The target is the N-terminal Ras-GEF domain of Ras guanine nucleotide exchange factor F from Dictyostelium discoideum.

Target sequence: NKVQIKAATFNKLIHYLAPKEKAFDPNFLKVFLYTHSSFTTSEKLLKKLIQRYQVPNSNANEPKYKSEVVEPVRQRVVDVLKYWVDKCPWDFNAGPTSSVLVATLNNFIDGSLTRDGNSNIKKLRELKKKLQ

Starting minibinder sequence: SSDEEFRRYLEEAAKEGEFLLIVKAAFLSPRSRKIVAELVKRSGPEEKKRYRQAAILILRAVRRAGDEELLEEVREFAKEAGLMSEEEIEEVLR

The predicted pose of the binder on its target:
Amino acid sequence: NKVQIKAATFNKLIHYLAPKEKAFDPNFLKVFLYTHSSFTTSEKLLKKLIQRYQVPNSNANEPKYKSEVVEPVRQRVVDVLKYWVDKCPWDFNAGPTSSVLVATLNNFIDGSLTRDGNSNIKKLRELKKKLQ
Amino acid sequence: SSDEEFRRYLEEAAKEGEFLLIVKAAFLSPRSRKIVAELVKRSGPEEKKRYRQAAILILRAVRRAGDEELLEEVREFAKEAGLMSEEEIEEVLR
């Protein structure tokens, strides 16, 4: 039986995976990713991570907010995505939704690579290579 | 304190039946591990059954991933929290 998680609880989990203040603990990330299929779908998890990356806020373009909040959160999200592809390749290679998941992630990467001022260009290129 | 906020979060999650989430939260830090282990030890038999199921799921997922260092961390948590003996862990991982 798949365990359901309330939306508010799931959002809090995403913030623990991609925090703004501190690097995530690798053990928490690993446990979360290795077991996520027991409480959510890969598509829902990816959508929430992409939402976290966007860090929508009226202050998103202000230099200090960008460097202290936006860029660290974006970096954490990309790190989580890299870990997911690297440590759980079966989600992207063999599942019934793997083609949709790969397409969604590629669209996110391509969109992110075209935006000005993206400090995660190298990481995003590495992630794209891992998906191929 | 930050510990008090964390305990309240865990207590709310337990009321909502989020036992797997609670066990996962043990791995946020060494302090989180202790707090979660204490919460689990004080729980009733029905909650312990659910926490044990969560620990088994995590053990198997980590074994399948081949992550031996994390596997040891999960083993130690399961014992510390009173959920499984070493023998029970070995049976699960066999």

Every structure and binding outcome described here is a computed prediction, and none has been measured.

## Leu57 to Ser

Leu57, on the binder's fourth helix, rests against the target's Thr35 and Ser38. Does swapping it for serine give the target a stronger partner than the starting design, our first incumbent?

No, the prediction is an equivalent partner, so the swap is not kept. Ser57 only grazes those residues, while binder Ala61 picks up contact with Thr35, which may compensate.

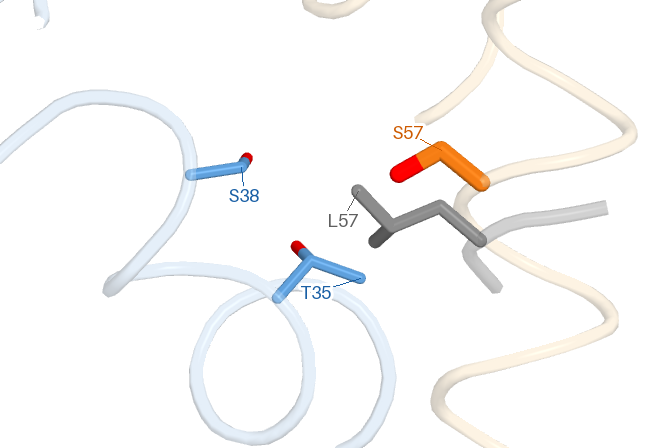
Leu57 to Ser, with the old side chain in gray, the new one in orange, and target residues Thr35 and Ser38 in blue. Each close-up shows one of several predicted models, with close polar atoms joined by dashes; some don't hold up in repeat predictions, and the text doesn't count them.

## Leu70 to Phe

Leu70, on the binder's fifth helix, nestles among the target's Asn27, Lys30, Val31 and Tyr34. How does phenylalanine here alter the interaction?

The predicted interaction is diminished, and leucine stays. The variant cannot be placed reliably on the target, so we have no new contacts to read. Possibly the rigid ring is too bulky for a space that leucine already fills.

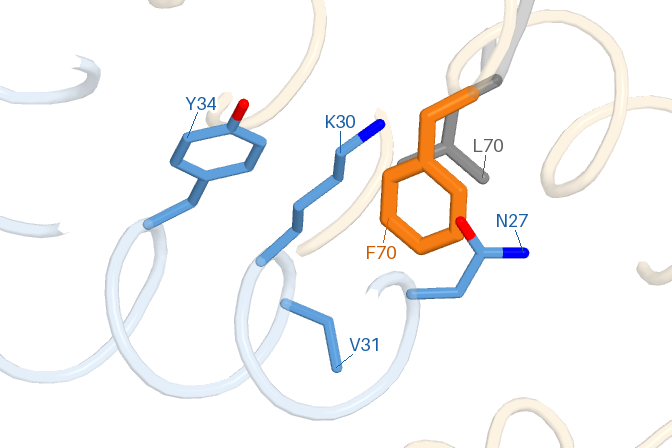
Leu70 to Phe, with target residues Asn27, Lys30, Val31 and Tyr34.

## Tyr9 to Ile

Tyr9, on the binder's first helix, leans on the target's Lys12. Say we put isoleucine there: gain, loss, or no real change in binding?

No real change is predicted, and the incumbent stands. Ile9 touches both Lys12 and Tyr16 of the target, but binder Glu16 loses its salt bridge to target Lys6. The added packing and the lost charge pair may roughly cancel.

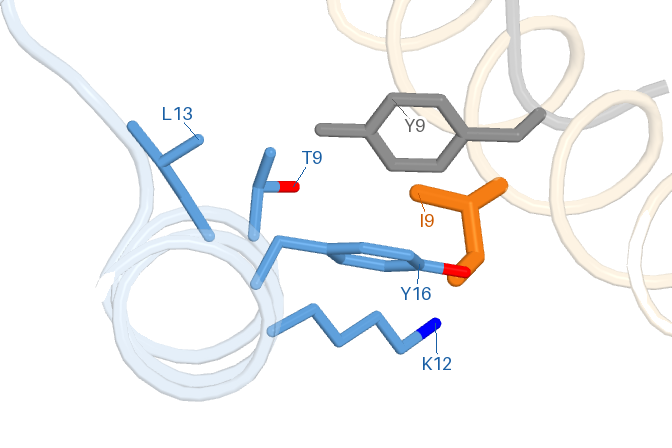
Tyr9 to Ile, with target residues Thr9, Lys12, Leu13 and Tyr16.

## Lys24 to Leu

Lys24, on the binder's second helix, lies against the target's Val31 and Phe39 and hydrogen-bonds to its Thr35. Does a leucine variant outperform the incumbent?

Yes, by a large predicted margin, and it becomes the incumbent. Leu24 keeps Val31 and Phe39 but gives up the hydrogen bond, while binder Glu18 gains one to target Thr9. Burying a charge among nonpolar groups means stripping away its water, so leucine probably offers similar packing without that cost.

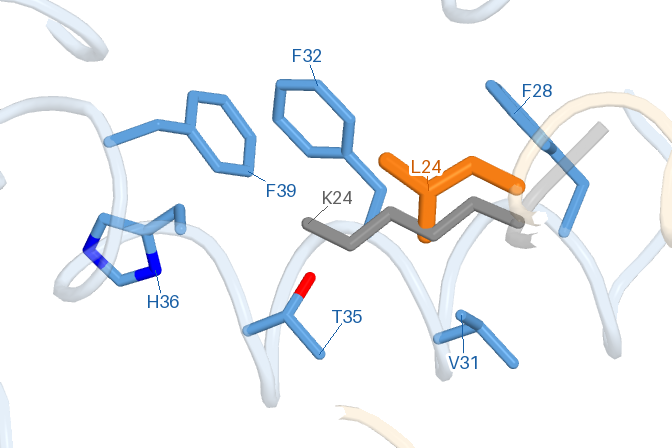
Lys24 to Leu, with target residues including Val31, Thr35 and Phe39.

## Lys34 to Glu

The binder's Lys34, on its third helix, makes no lasting contact with the target. What happens to affinity when it becomes glutamate?

Predicted affinity rises, and the swap is carried forward. Glu34 has no lasting contact either, although binder Ile58 now reaches target Thr35. The contacts do not readily explain this gain; reversing the charge might act through longer-range electrostatics or the binder's own fold.

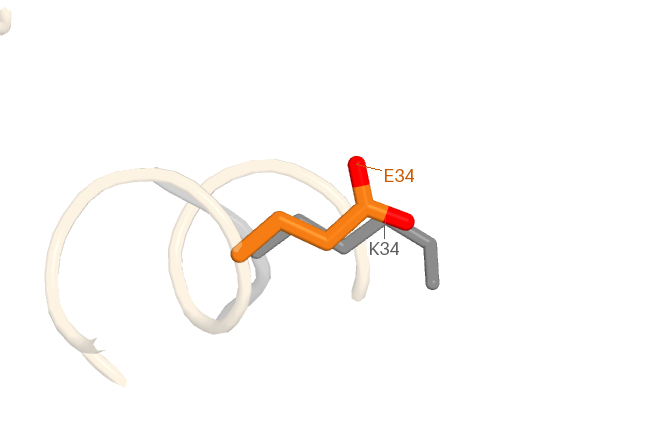
Lys34 to Glu, with no target residue near enough to be drawn.

## Ser29 to Tyr

Ser29, in a binder loop, just brushes the target's Asp25. One colleague expects a tyrosine variant to bind more poorly than the incumbent, and another disagrees. Whose side would you take?

The prediction is poorer binding, so serine remains. Tyr29 still only brushes Asp25. Binder Tyr9 gains target Tyr16, but binder Glu18 and Val62 lose their packing on target Lys6 and Tyr34, respectively. The ring may shift the fit while adding little of its own.

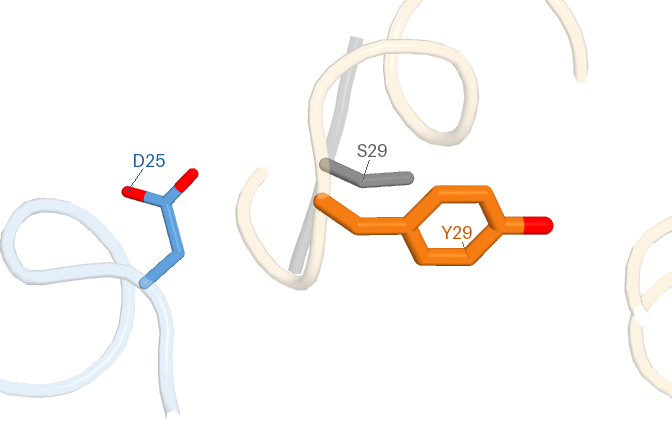
Ser29 to Tyr, with target residue Asp25.

## Phe27 to Val

Phe27, on the binder's second helix, spans the target's Asn27, Phe28 and Val31, and its backbone hydrogen-bonds to that of Phe28. Would valine here give the target a stronger partner?

No, a far weaker one is predicted, and Phe27 stays. Val27 holds only Val31, the backbone bond disappears, and contacts rearrange elsewhere. Valine is probably too short to cover this patch and keep the two chains seated together.

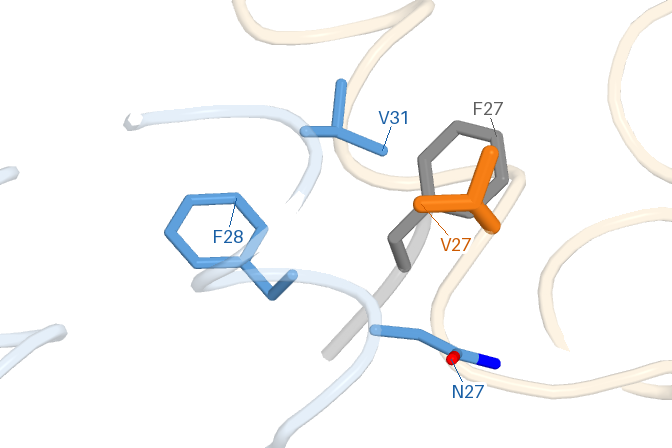
Phe27 to Val, with target residues Asn27, Phe28 and Val31.

## Tyr9 to Glu

Return to binder Tyr9, still resting on the target's Lys12. How does a swap to glutamate alter the interaction?

The modelled interaction is slightly enhanced, and this variant becomes the incumbent. Glu9 forms a salt bridge with Lys12. An opposite charge plausibly suits the lysine better than a ring does, though competition from water may keep the benefit small.

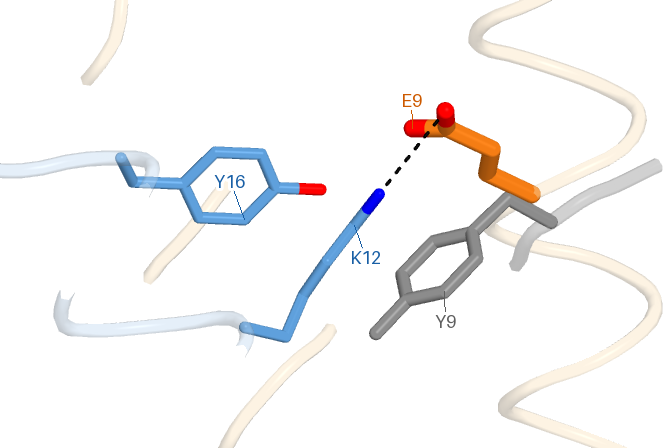
Tyr9 to Glu, with target residues Lys12 and Tyr16.

## Phe27 to Ile and Ala65 to Lys

Binder Phe27 covers the target's Asn27, Phe28 and Val31, while Ala65, on the binder's fourth helix, touches target Tyr34 and Trp90. Say we make them isoleucine and lysine, respectively: gain, loss, or no real change?

No real change is computed, and neither swap is kept. Ile27 loses the backbone hydrogen bond but covers the same patch, and Lys65 keeps alanine's partners. New hydrogen bonds form elsewhere, to target Asp25 and Asn27. The contrast with valine suggests that coverage matters more than the backbone bond, though the second swap clouds the comparison.

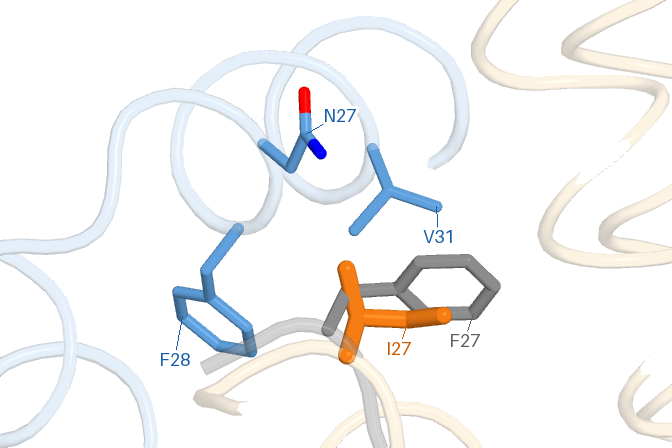
Phe27 to Ile, with target residues Asn27, Phe28 and Val31.

## Glu9 to Leu

Binder Glu9 pairs its charge with the target's Lys12. Does a variant with leucine there outperform the incumbent?

No, it is predicted to underperform, and glutamate stays. Leu9 touches target Ile5 instead, and the salt bridge is gone. So are binder Glu16's bridge to target Lys6 and binder Glu18's hydrogen bond to target Thr9. The new nonpolar contact apparently cannot repay these polar losses.

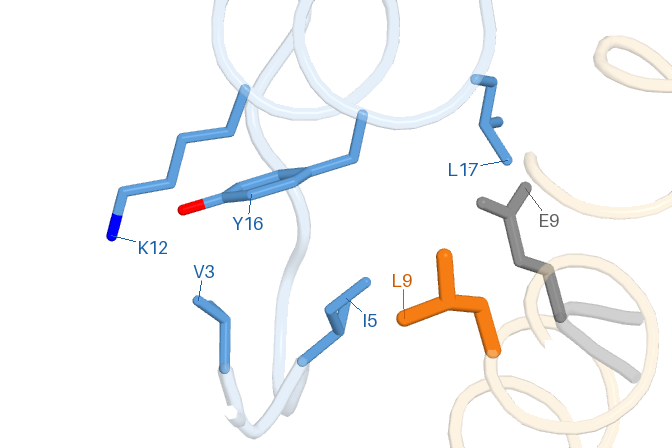
Glu9 to Leu, with target residues including Ile5, Lys12 and Tyr16.

## Ala61 to Trp and Val62 to Tyr

On the binder's fourth helix, Ala61 sits against target Tyr34 and Thr35, and Val62 against Tyr34. What happens to affinity when they become tryptophan and tyrosine, respectively?

Predicted affinity falls steeply, and both swaps are dropped. No trustworthy bound arrangement emerges. Small side chains probably let this helix approach closely where large rings would hold it off, but we cannot assign the damage to either swap alone.

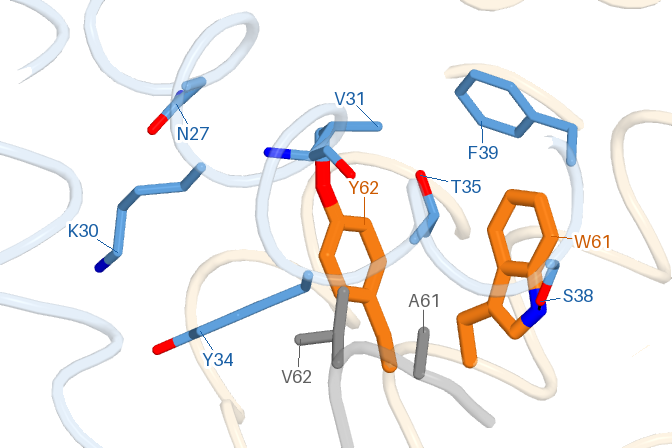
Ala61 to Trp and Val62 to Tyr, with target residues including Val31, Tyr34 and Thr35.

## Glu9 to Phe

Now binder Glu9, the salt-bridge partner of target Lys12, becomes phenylalanine. A colleague asks whether this variant binds more poorly than the incumbent or at least as well. What is your view?

It binds more poorly in the prediction, so Glu9 remains. Phe9 lies against target Lys12 and Tyr16 but cannot form the bridge. With isoleucine earlier only matching tyrosine, and leucine trailing glutamate, charge seems more useful here than nonpolar bulk.

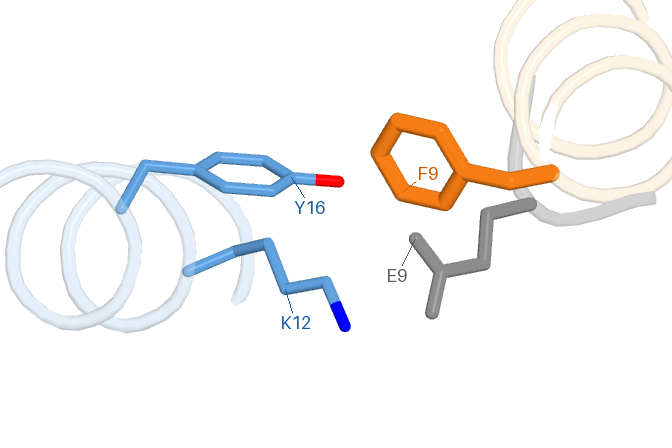
Glu9 to Phe, with target residues Lys12 and Tyr16.

## Leu57 to Ser in a new setting

Binder Leu57 still meets target Thr35 and Ser38, but the incumbent now carries Glu9, Leu24 and Glu34. Does serine give the target a stronger partner this time?

No, a weaker one is predicted, and leucine is retained. Ser57 has no lasting target contact, and binder Glu18 lets go of target Thr9 while gaining contacts with Ile5 and the Lys6 backbone. A swap tolerated in one design can be costly in another, perhaps because the binder now sits a little differently.

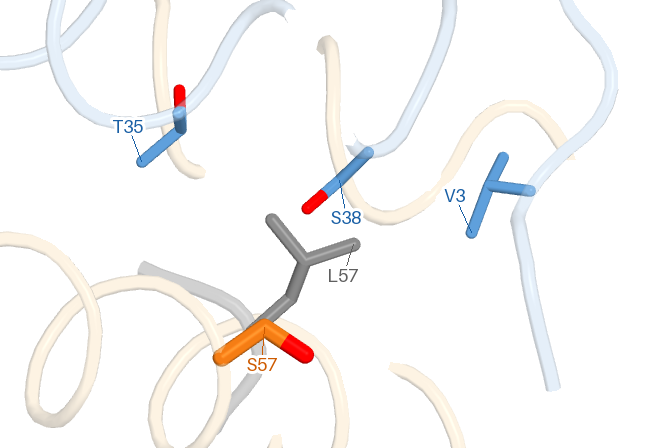
Leu57 to Ser, with target residues Val3, Thr35 and Ser38.

## Ala25 to Leu

Ala25, on the binder's second helix, scarcely reaches the target's Tyr16. How does lengthening it to leucine alter the interaction?

The predicted interaction is essentially unaltered, and the incumbent stands. Leu25 does settle against Tyr16, but binder Leu24 loses target Leu13, and binder Glu18 loses its packing on target Lys6. One contact may simply be traded for others.

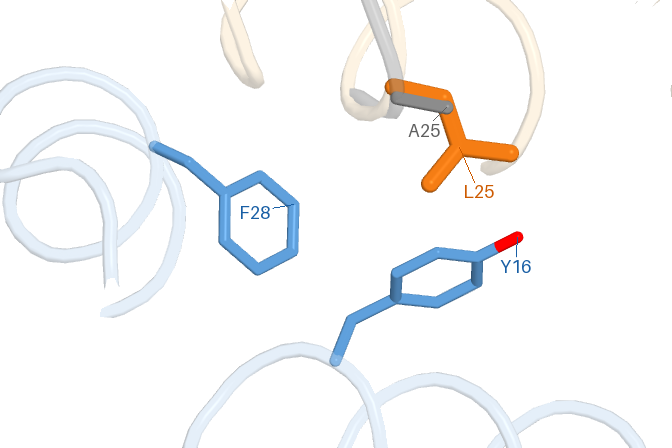
Ala25 to Leu, with target residues Tyr16 and Phe28.

## Phe27 to Tyr and Arg33 to Phe

Binder Phe27 lies across target Asn27, Phe28 and Val31, whereas Arg33, on the binder's third helix, has no regular target partner. Say we introduce tyrosine and phenylalanine, respectively: gain, loss, or no real change?

No real change is predicted, and neither is adopted. Tyr27 preserves the packing and the backbone hydrogen bond to Phe28, while Phe33 finds no regular partner. The added hydroxyl appears tolerated, although it is not tested alone.

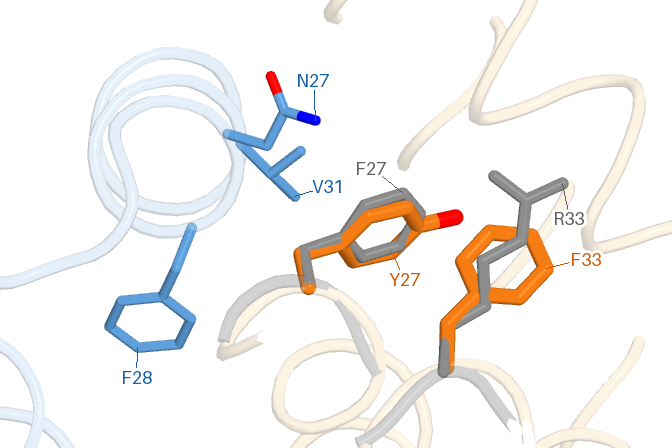
Phe27 to Tyr and Arg33 to Phe, with target residues Asn27, Phe28 and Val31.

## Leu20 to Ile

Leu20, on the binder's second helix, touches the target's Phe39. Does the isoleucine variant outperform the incumbent?

No, they are predicted to perform alike, so leucine stays. Ile20 keeps the Phe39 contact, with some gains and losses elsewhere. These side chains share their size and nonpolar character, and the different branching seems to matter little.

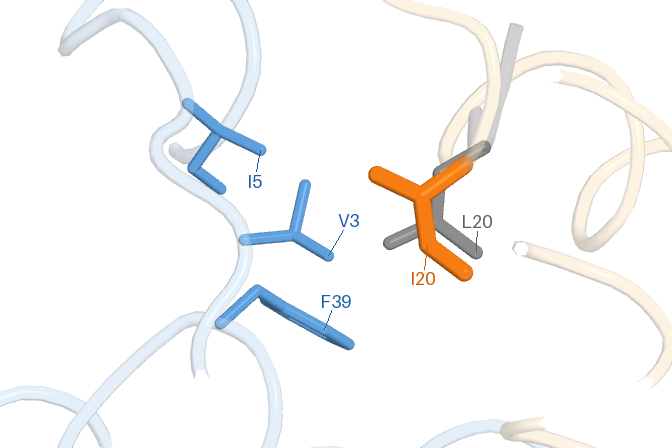
Leu20 to Ile, with target residues Val3, Ile5 and Phe39.

## Leu21 to Tyr and Ala25 to Leu

On the binder's second helix, Leu21 contacts target Thr9, Lys12, Leu13 and Tyr16, while Ala25, a turn along, skims Tyr16. What happens to affinity when they become tyrosine and leucine, respectively?

Computed affinity rises, and both swaps join the incumbent. Tyr21 covers Thr9, Lys12 and Leu13, and Leu25 takes over Tyr16. Binder Leu20 and Leu24 gain packing on target Ile5 and Phe39, respectively, and binder Glu18 bonds to the target's Lys6 backbone. Since Leu25 alone makes no clear difference, the gain likely comes from Tyr21 or from the pair working together.

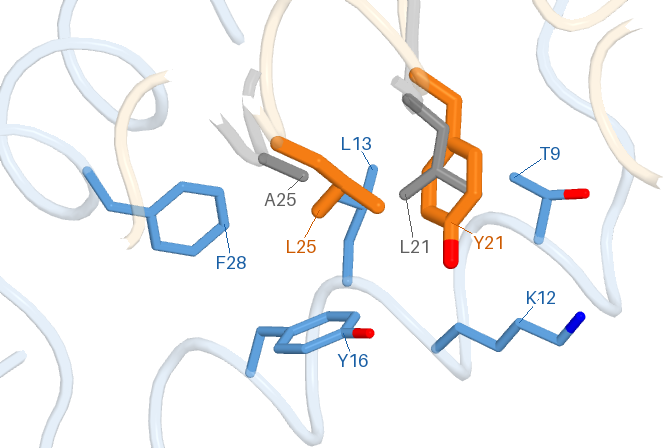
Leu21 to Tyr and Ala25 to Leu, with target residues Thr9, Lys12, Leu13, Tyr16 and Phe28.

## Glu18 to His and Phe27 to Tyr

Glu18, in a binder loop, hydrogen-bonds to the target's Thr9 and Lys6 backbone, while binder Phe27 holds target Phe28 and Val31. A colleague wonders whether making them histidine and tyrosine, respectively, weakens binding or not. What would you say?

Predicted binding is comparable, and the incumbent stays. His18 touches Lys6 and Thr9 without the hydrogen bonds, and Tyr27 keeps phenylalanine's contacts while adding target Asn27. Either those bonds contribute little or the swaps offset each other.

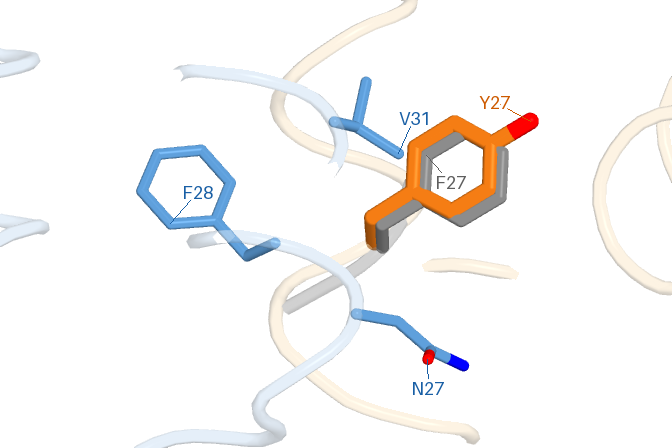
Phe27 to Tyr, with target residues Asn27, Phe28 and Val31.

## What does this target want?

The best design overall carries Tyr9 to Glu, Leu21 to Tyr, Lys24 to Leu, Ala25 to Leu and Lys34 to Glu. It is predicted to bind far better than the start, with a confidently modelled interface.

Final sequence: SSDEEFRRELEEAAKEGEFLYIVLLAFLSPRSREIVAELVKRSGPEEKKRYRQAAILILRAVRRAGDEELLEEVREFAKEAGLMSEEEIEEVLR

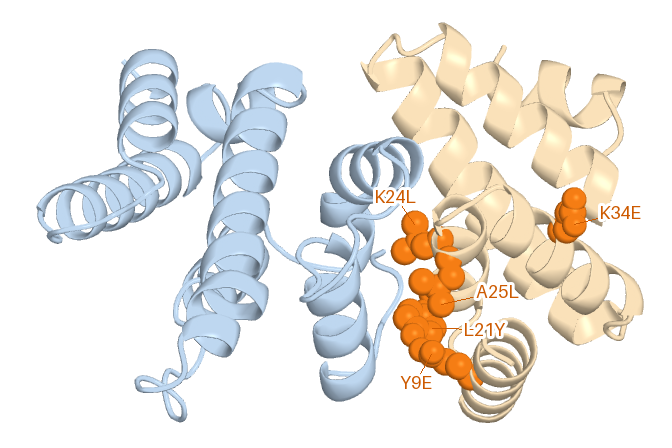
The whole final complex, with the target in pale blue, the binder in pale orange, and side chains that differ from the start as orange spheres.

Above all, the predictions favor a largely nonpolar face on the binder's second helix. Leucine in place of Lys24 brings the largest gain and ends up against target Leu13 and Phe39. Around it, binder Leu20, Tyr21, Leu25 and Leu28 extend the packing from target Ile5 to Tyr16 and Phe28. Binder position 27 needs enough reach to cover target Phe28 and Val31: phenylalanine serves, and tyrosine and isoleucine are tolerated in paired swaps.

On the fourth and fifth helices, the predictions favor keeping Leu57 and Leu70, with compact Ala61 and Val62 against target Tyr34. Polar contacts complete the interface. Glutamate is modestly preferred at binder position 9, although in the final model it hydrogen-bonds to target Tyr16 rather than bridging to Lys12. Binder Glu16 and Asp67 pair with target Lys6 and Lys30, respectively, but are never swapped, and binder Glu34 helps for reasons the contacts leave unclear.

The predictions argue against lysine at binder position 24, valine at 27, tyrosine at 29, leucine or phenylalanine at 9, and serine at 57 in the improved design. They also disfavor crowding the target's Tyr34 with large rings, whether at binder position 70 or at 61 and 62 together.